Nanobody mutations against a DUF6881 domain-containing protein

The target is a DUF6881 domain-containing protein from Caulobacteraceae.

Target sequence: MRYVRARWPELEVPEGQPLWLLYELDDAADAVTRSVDLFPDGSVARNSIEIEERNGTPCPSLIDLSLAEGFADADLIEISSAEFEAAWAKGMDRPFWSAG

Starting nanobody, numbered sequentially from its first residue: QVQLVESGGGSVQAGGSLRLSCAASGRTFSRLLMAWFRQAPGKERENVAVITARGRRIYYAESVKGRFTISRDNAKNTVYLQMNSLKPEDTAVYYCAAIDELDLLISYPPEYSYWGQGTQVTVSS

The predicted pose of the binder on its target:
Amino acid sequence: MRYVRARWPELEVPEGQPLWLLYELDDAADAVTRSVDLFPDGSVARNSIEIEERNGTPCPSLIDLSLAEGFADADLIEISSAEFEAAWAKGMDRPFWSAG
Amino acid sequence: QVQLVESGGGSVQAGGSLRLSCAASGRTFSRLLMAWFRQAPGKERENVAVITARGRRIYYAESVKGRFTISRDNAKNTVYLQMNSLKPEDTAVYYCAAIDELDLLISYPPEYSYWGQGTQVTVSS
Repeated sequence: MRYVRARWPELEVPEGQPLWLLYELDDAADAVTRSVDLFPDGSVARNSIEIEERNGTPCPSLIDLSLAEGFADADLIEISSAEFEAAWAKGMDRPFWSAG
Repeated sequence: QVQLVESGGGSVQAGGSLRLSCAASGRTFSRLLMAWFRQAPGKERENVAVITARGRRIYYAESVKGRFTISRDNAKNTVYLQMNSLKPEDTAVYYCAAIDELDLLISYPPEYSYWGQGTQVTVSS
């Protein structure tokens, strides 16, 4: 697993969007497996395929793109697994998507 | 921009089958999460099925599980809905919809950005 973070790409973060986006990457599967969103107000949200499936979400929002396509224009900063896990532990389960 | 065009709708007796197609124009089909929605007269539009960009995740509404199959052919820029064992309650206008999966990474809440014009499916008893 690799662990990375990216900042929201614009200087101003729109209402309701995260300031930092953290990802757990599986290079062998070419997939994102977990994510953590850090919001400007200090709140933390987390998501995974298991969280979406457990909540009956009809389409797991975690990435079915290749890592190359999904992050082609992102400035990814590598982080440690410990940094990712600390953020993950603070996150509230937030299924990324509801089909409808 | 992406344009979506549905085809394959029509009239069929209960127990019959239909196959809907949705052709996408544009260069981003392989990044699109694709869905089928339906709307019957007097009802809210509802999700029927979803398929992710590479097809690794698929969802069906409970009312269609085991009867409908969504699939995609990325070489033909097309998504399909195979509808078997049709019932009169499946009568609706069926819509193809899409989201660019890059937009799913940065949007709360995500919304389908592209919609077809719809194709009518009528199932008589």

The structures described here are computer models, and the binding outcomes were in turn computed from those models; nothing was measured.

1. The first variant carried E101W, in the nanobody's CDR3 loop. In the starting design, which was the first current lead, the side chain of Glu101 hydrogen-bonded to the backbone of the target's Asp64 and packed against Asp64 and Leu65. The variant was predicted to bind more weakly, so the lead stood. The binder shifted on the target, leaving Trp101 just within reach of Gln17, and Arg56 of the nanobody lost its salt bridge with Asp64. A likely reason is that tryptophan has no acidic group with which to replace glutamate's bond.

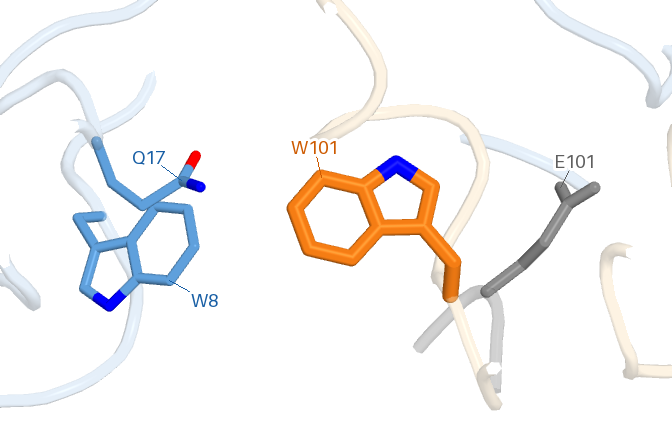
Close-up of E101W, with the old side chain in gray, the new one in orange and target residues Trp8 and Gln17 in blue; the old binder is laid onto the new pose. Here and below, any dashes link polar atoms that lie close in one sampled model; the text follows the consensus of the predictions, so the two can differ.

2. The same CDR3 position was changed again, this time by E101D. This mutation kept the negative charge of Glu101 but shortened the side chain that met Asp64 and Leu65. Affinity was expected to stay about the same, and the current lead was kept. Asp101 still hydrogen-bonded to the backbone of Asp64 and packed on Ile63 and Leu65, while the nanobody's Tyr112 lost its packing on Trp97. Retaining the acid probably accounts for the small effect.

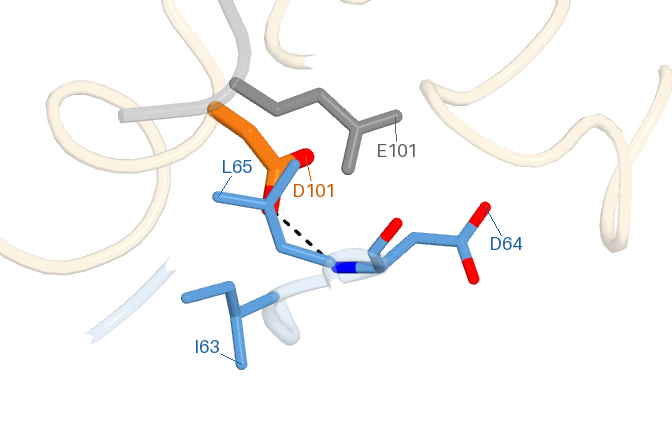
Close-up of E101D beside target residues Ile63, Asp64 and Leu65.

3. Three mutations came together: R57T in CDR2, and Y108Q and P110L in CDR3. Arg57 had packed on the target's Ile49, Tyr108 on Phe39 and Arg94, and Pro110 on Trp97. This variant was predicted to bind far more weakly than the lead, which was retained. The model gave no dependable placement of the binder, so there were no new contacts to interpret. Glutamine lacks tyrosine's aromatic ring, which may have mattered, but the three changes cannot be separated.

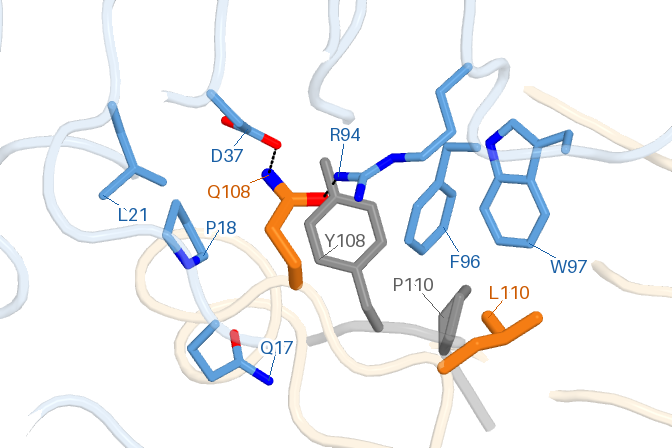
Close-up of Y108Q and P110L, with target residues including Asp37, Arg94, Phe96 and Trp97.

4. The next variant paired R54N in CDR2 with L102I in CDR3. Arg54 was heavily engaged: it formed salt bridges with the target's Asp30 and Asp64, hydrogen-bonded to the backbones of Asp30, Asp64 and Leu65, and packed on the last two. Leu102 packed on Leu65 and Gly70. A large loss of affinity was expected, and the lead did not change. The binder could not be placed reliably. Asparagine is uncharged and cannot form arginine's salt bridges, a plausible cause, though the pair was tested only as a unit.

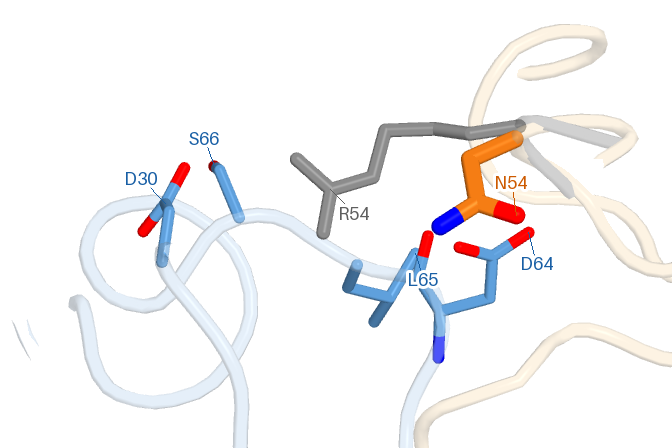
Close-up of R54N near target residues Asp30, Asp64, Leu65 and Ser66, with the variant laid onto the earlier design's pose.

5. L102I returned, now joined by S107P, also in CDR3. Before the change, Leu102 packed on the target's Leu65 and Gly70, and Ser107 only grazed Gln17. Together the two mutations were predicted to tighten binding, and this variant became the current lead. Ile102 kept the same two partners and Pro107 stayed at the edge of Gln17. The listed contacts therefore do not explain the gain, nor do they show which mutation produced it.

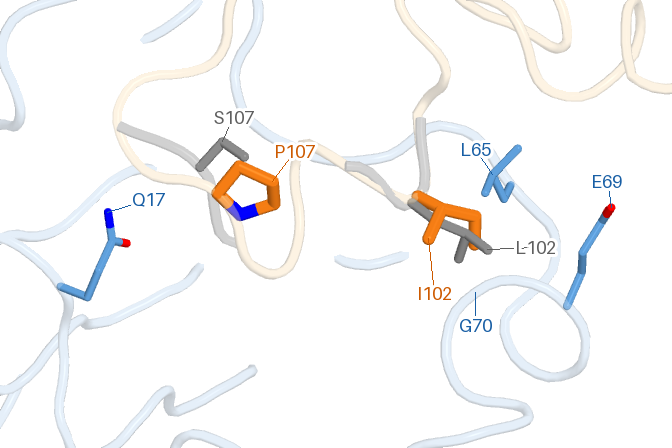
Close-up of L102I and S107P, with target residues Gln17, Leu65, Glu69 and Gly70.

6. Two CDR2 mutations followed, A53K and R57Y. Ala53 sat lightly against the target's Asp64 and Leu65. In the new lead, Arg57 packed on Ile49, formed a salt bridge with Glu52 and hydrogen-bonded to the backbone of Leu62. The variant was predicted to bind far more weakly and was set aside. No trustworthy pose emerged. Tyrosine carries no positive charge to pair with Glu52, which may have contributed, but the longer lysine at 53 could also be responsible.

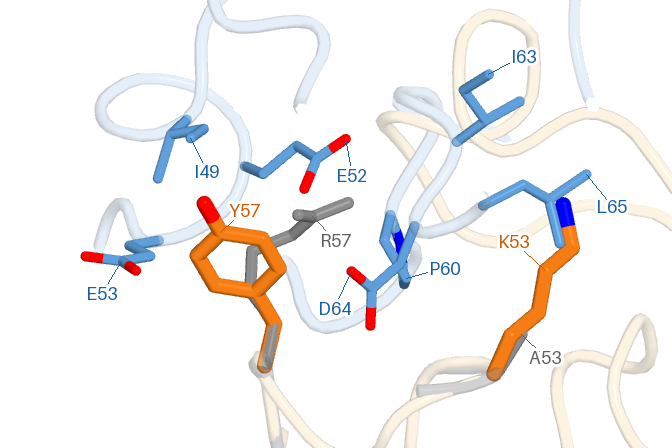
Close-up of R57Y and A53K, with target residues including Ile49, Glu52, Asp64 and Leu65; the variant is laid onto the earlier design's pose.

7. V50W and A53L in CDR2 were combined with I102S in CDR3. Val50 had packed on the target's Pro58 and Pro60, Ala53 had made slight contact with Asp64 and Leu65, and Ile102 had rested on Leu65 and Gly70. Affinity was expected to fall sharply, so the lead remained in place. Once more the model could not settle the binder's position. Serine is smaller and more polar than isoleucine, a poor match for Leu65, but the two bulkier CDR2 side chains may equally have caused the trouble.

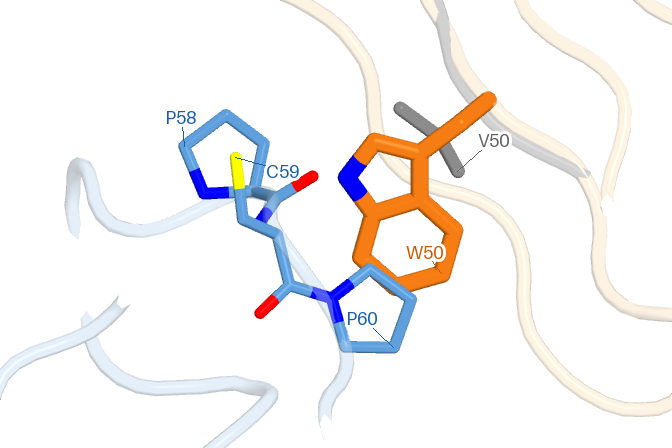
Close-up of V50W beside target residues Pro58, Cys59 and Pro60, with the variant laid onto the earlier design's pose.

8. This variant joined A53M in CDR2 to I106D in CDR3. Ala53 again had only light contact with Asp64 and Leu65, while Ile106 packed on the target's Trp8. It was predicted to bind much more weakly than the lead, which carried on unchanged. The interface could not be modelled with confidence. Aspartate would put a charge where a greasy side chain had met an aromatic one, a reasonable suspicion that the accompanying A53M leaves unproven.

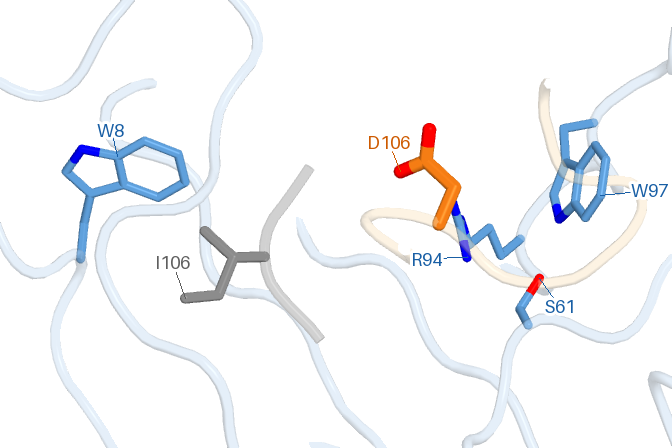
Close-up of I106D, with target residues Trp8, Ser61, Arg94 and Trp97; the variant is laid onto the earlier design's pose.

9. R56I in CDR2 was made with L104A and L105H in CDR3. Arg56 had formed a salt bridge with the target's Asp64 and hydrogen-bonded to the backbone of Ala29; Leu104 had packed on Ser61, and Leu105 on Tyr23, Ile63, Gly70 and Phe71. The outcome was weaker predicted binding, and the lead held. The binder took up a different pose, with Ile56 on Pro60 and Asp64, Ala104 on Phe96, and His105 on Leu21 and hydrogen-bonded to Asp37. Isoleucine cannot form the salt bridge, one probable cost among several.

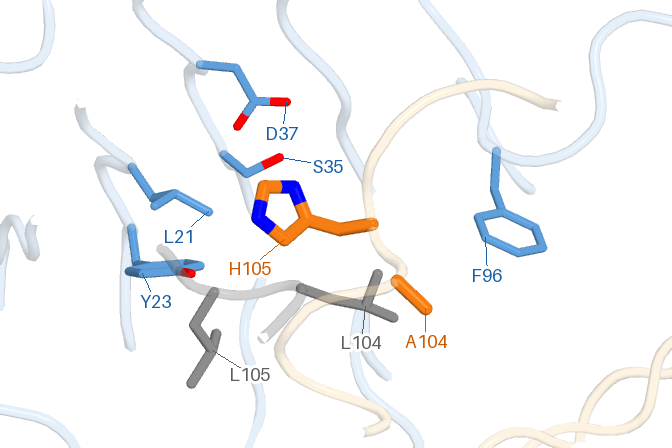
Close-up of L105H and L104A, with target residues including Leu21, Tyr23, Asp37 and Phe96; the old binder is laid onto the new pose.

10. Three CDR3 mutations were tried together: L105K, I106P and P110I. Leu105 had packed on Tyr23, Ile63, Gly70 and Phe71 of the target, Ile106 on Trp8, and Pro110 on Trp97. The variant was expected to have reduced affinity and was not carried forward. Lys105 now touched Trp97 only through a backbone hydrogen bond, Pro106 packed on Arg94 and Trp97, and Ile110 moved to Cys59 and Ser98. Swapping a greasy leucine for a charged lysine probably hurt, though the other two changes cannot be cleared.

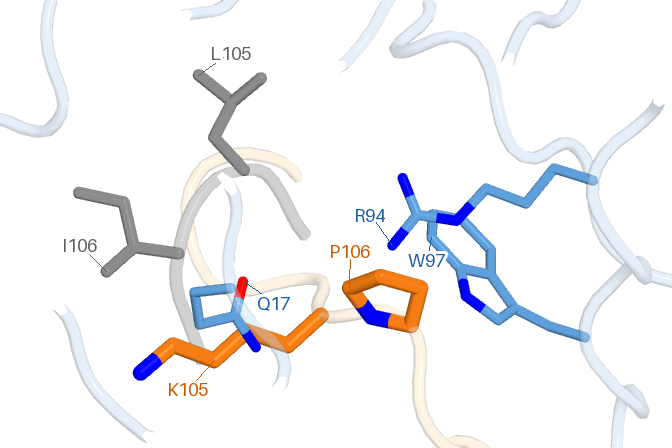
Close-up of L105K and I106P, with target residues Gln17, Arg94 and Trp97; the old binder is laid onto the new pose.

11. Another CDR3 trio combined I106P, P109N and P110L. In the lead, Ile106 packed on the target's Trp8, Pro109 lay at the fringe of Trp97, and Pro110 packed on Trp97. This variant was predicted to bind more tightly and became the current lead. Pro106 packed on Trp8, Pro9 and Leu21, and Leu110 on Phe96 and Trp97, whereas Asn109 held no steady contact. Tyr112 of the nanobody also gained a hydrogen bond to the backbone of Ala99. The wider nonpolar contact may explain the gain, which belongs to the trio as a whole.

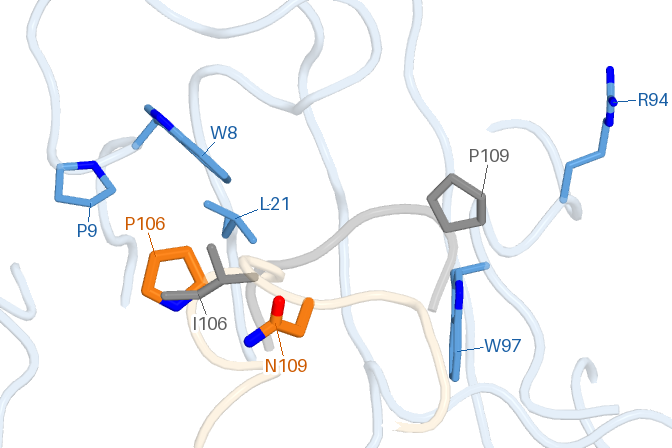
Close-up of I106P and P109N, with target residues including Trp8, Pro9, Leu21 and Trp97.

12. The new lead was next given R56H in CDR2 with E101D and Y112H in CDR3. Arg56 still held Asp64 by a salt bridge, Glu101 hydrogen-bonded to that residue's backbone, and Tyr112 packed on the target's Ala99 and hydrogen-bonded to its backbone. A steep drop in affinity was expected, so the lead was kept. No reliable pose was found. Histidine is a weaker carrier of positive charge than arginine, which may have loosened the hold on Asp64, but the result cannot be assigned to one mutation.

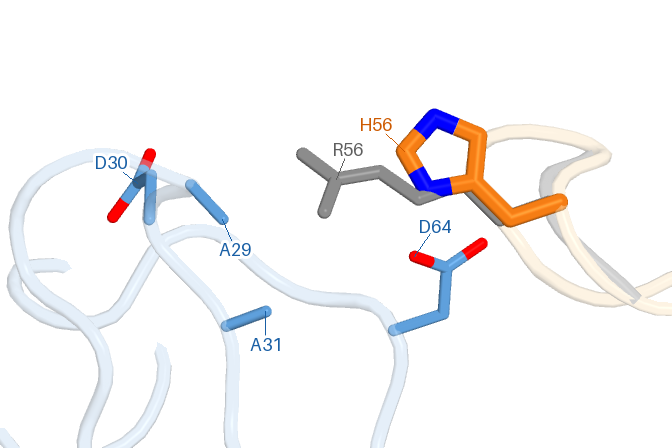
Close-up of R56H near target residues Ala29, Asp30, Ala31 and Asp64, with the variant laid onto the earlier design's pose.

13. E101V was tested alone. Glu101 was still hydrogen-bonded to the backbone of the target's Asp64 and packed on Asp64 and Leu65. The variant was predicted to bind far more weakly, and the lead survived. Val101 had no lasting contact with the target. The binder shifted, and its Arg31 came away from Leu65 and Glu69, although Arg54 gained a salt bridge with Glu69. Valine is nonpolar and cannot replace glutamate's hydrogen bond, the likeliest explanation.

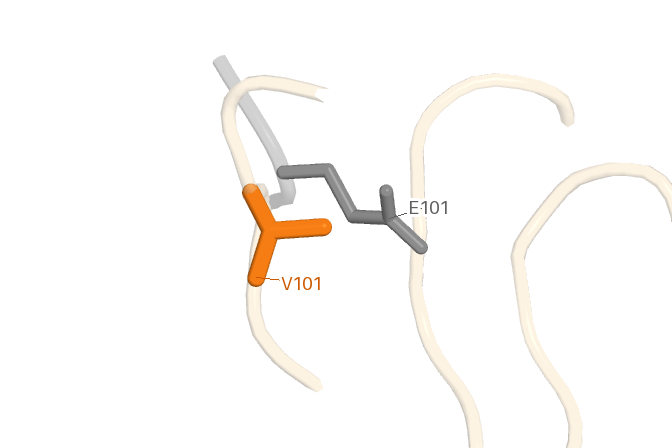
Close-up of E101V, with the old binder laid onto the new pose and no target residue near enough to be drawn.

14. Y112W was also a single mutation, at the end of CDR3. Tyr112 packed on the target's Ala99 and hydrogen-bonded to its backbone. The change was expected to enhance affinity, and the variant became the current lead. Trp112 kept both interactions with Ala99 and added packing on Trp97, which Leu33 of the nanobody now touched as well. Leu110 let go of Phe96 in exchange. Tryptophan's larger aromatic surface probably suits this site, and here the gain can be credited to one mutation.

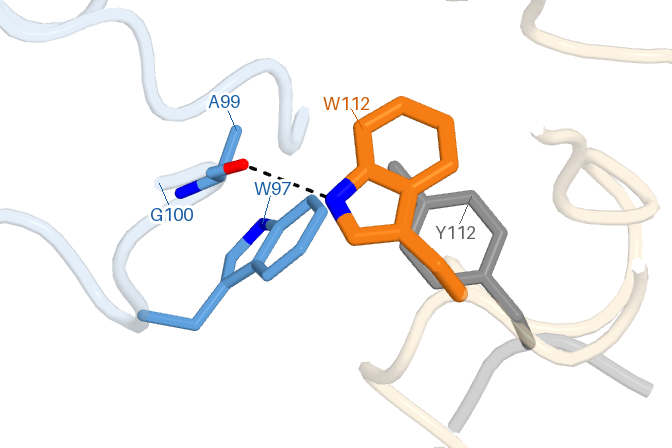
Close-up of Y112W, with target residues Trp97, Ala99 and Gly100.

15. E101K reversed the charge at position 101, where Glu101 still bonded to the backbone of Asp64 and packed on Asp64 and Leu65. Predicted binding was far weaker, and the lead stayed as it was. Lys101 packed on Leu62 instead, the pose shifted, and the nanobody's Arg57 lost its hydrogen bond to the backbone of Leu62. Losing the acidic group is again the probable cause.

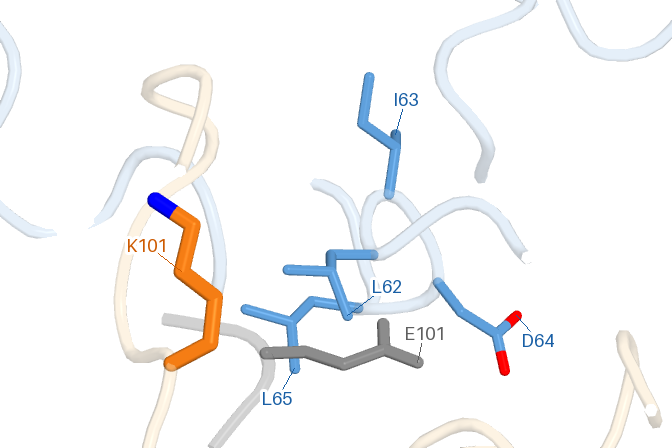
Close-up of E101K, with target residues Leu62, Ile63, Asp64 and Leu65.

16. T52L in CDR2 was paired with Y108V in CDR3. Thr52 hydrogen-bonded to the target's Asp64 and packed on it; Tyr108 packed on Trp8, Pro18 and Leu21 and hydrogen-bonded to Asp37. The pair was expected to reduce affinity severely, and the lead was retained. The model offered no dependable pose. Neither leucine nor valine has a side chain that can hydrogen-bond, so both bonds to aspartates would be lost, though their separate costs are unknown.

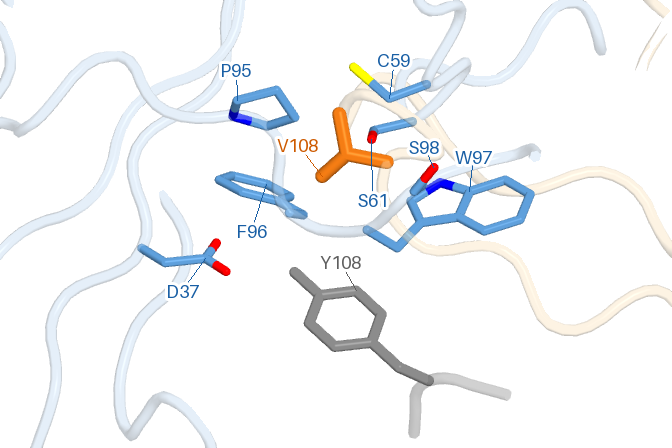
Close-up of Y108V, with target residues including Asp37, Ser61, Phe96 and Trp97; the variant is laid onto the earlier design's pose.

17. R54V in CDR2 was joined by E101D in CDR3. Arg54 still made salt bridges with the target's Asp30 and Asp64, and Glu101 still bonded to the backbone of Asp64. The variant was predicted to bind far more weakly, leaving the lead in place. Val54 kept a backbone hydrogen bond to Asp64 and some packing there, Asp101 only skimmed Leu65, and the pose shifted. Valine cannot form salt bridges, so R54V probably did much of the harm, but its partner may have added to it.

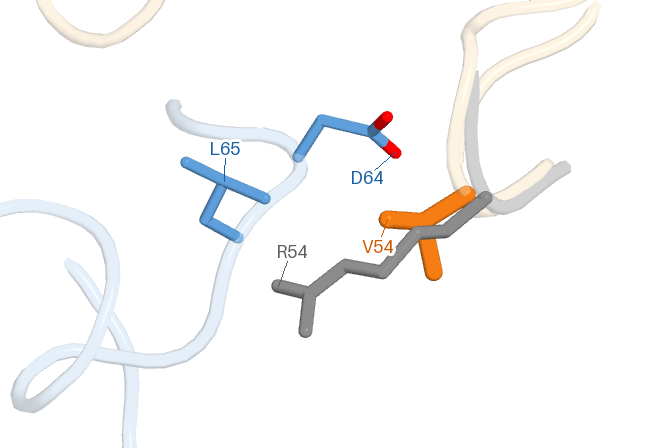
Close-up of R54V near target residues Asp64 and Leu65, with the old binder laid onto the new pose.

The best design overall was the Y112W variant, which also carried L102I, I106P, S107P, P109N and P110L. It was predicted to bind far more tightly than the starting nanobody.

Final nanobody sequence: QVQLVESGGGSVQAGGSLRLSCAASGRTFSRLLMAWFRQAPGKERENVAVITARGRRIYYAESVKGRFTISRDNAKNTVYLQMNSLKPEDTAVYYCAAIDEIDLLPPYNLEWSYWGQGTQVTVSS

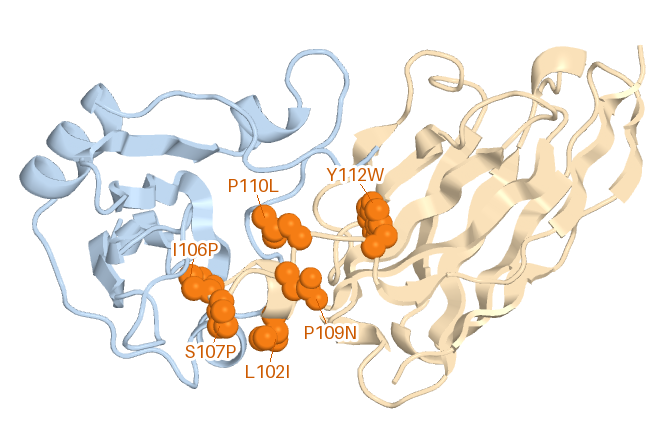
The whole final complex, with the target in pale blue, the binder in pale orange and the side chains that differ from the start as orange spheres.

What this target wants, as far as the predictions show, is a charged grip on one side and a greasy, aromatic one on the other. Around the target's Asp64, they favor arginine at 54 and 56, threonine at 52 and an acid at 101. Position 101 is the best tested: tryptophan, valine and lysine each lowered predicted affinity alone, while aspartate was about neutral in the starting design. Arginine at 57 can also pair with Glu52. Every replacement of these arginines or the threonine came out weaker, but always in company, so their individual weights remain uncertain.

The other side is built on the target's Trp8, Leu21, Tyr23, Phe71 and Trp97. The predictions favor tryptophan at 112, the one gain isolated to a single mutation, along with leucine at 105 and tyrosine at 108. Proline at 106 and leucine at 110 each appeared in both a better and a weaker combination, so their value seems to depend on their neighbors. Isoleucine at 102 fits beside Leu65, with the same caution.

The predictions advise against removing the acid at 101, placing a charge at 105, or giving up the arginine at 54. Lysine, leucine and methionine at 53 all appeared in much weaker variants, so keeping the small alanine is the safer choice, though none was tested alone.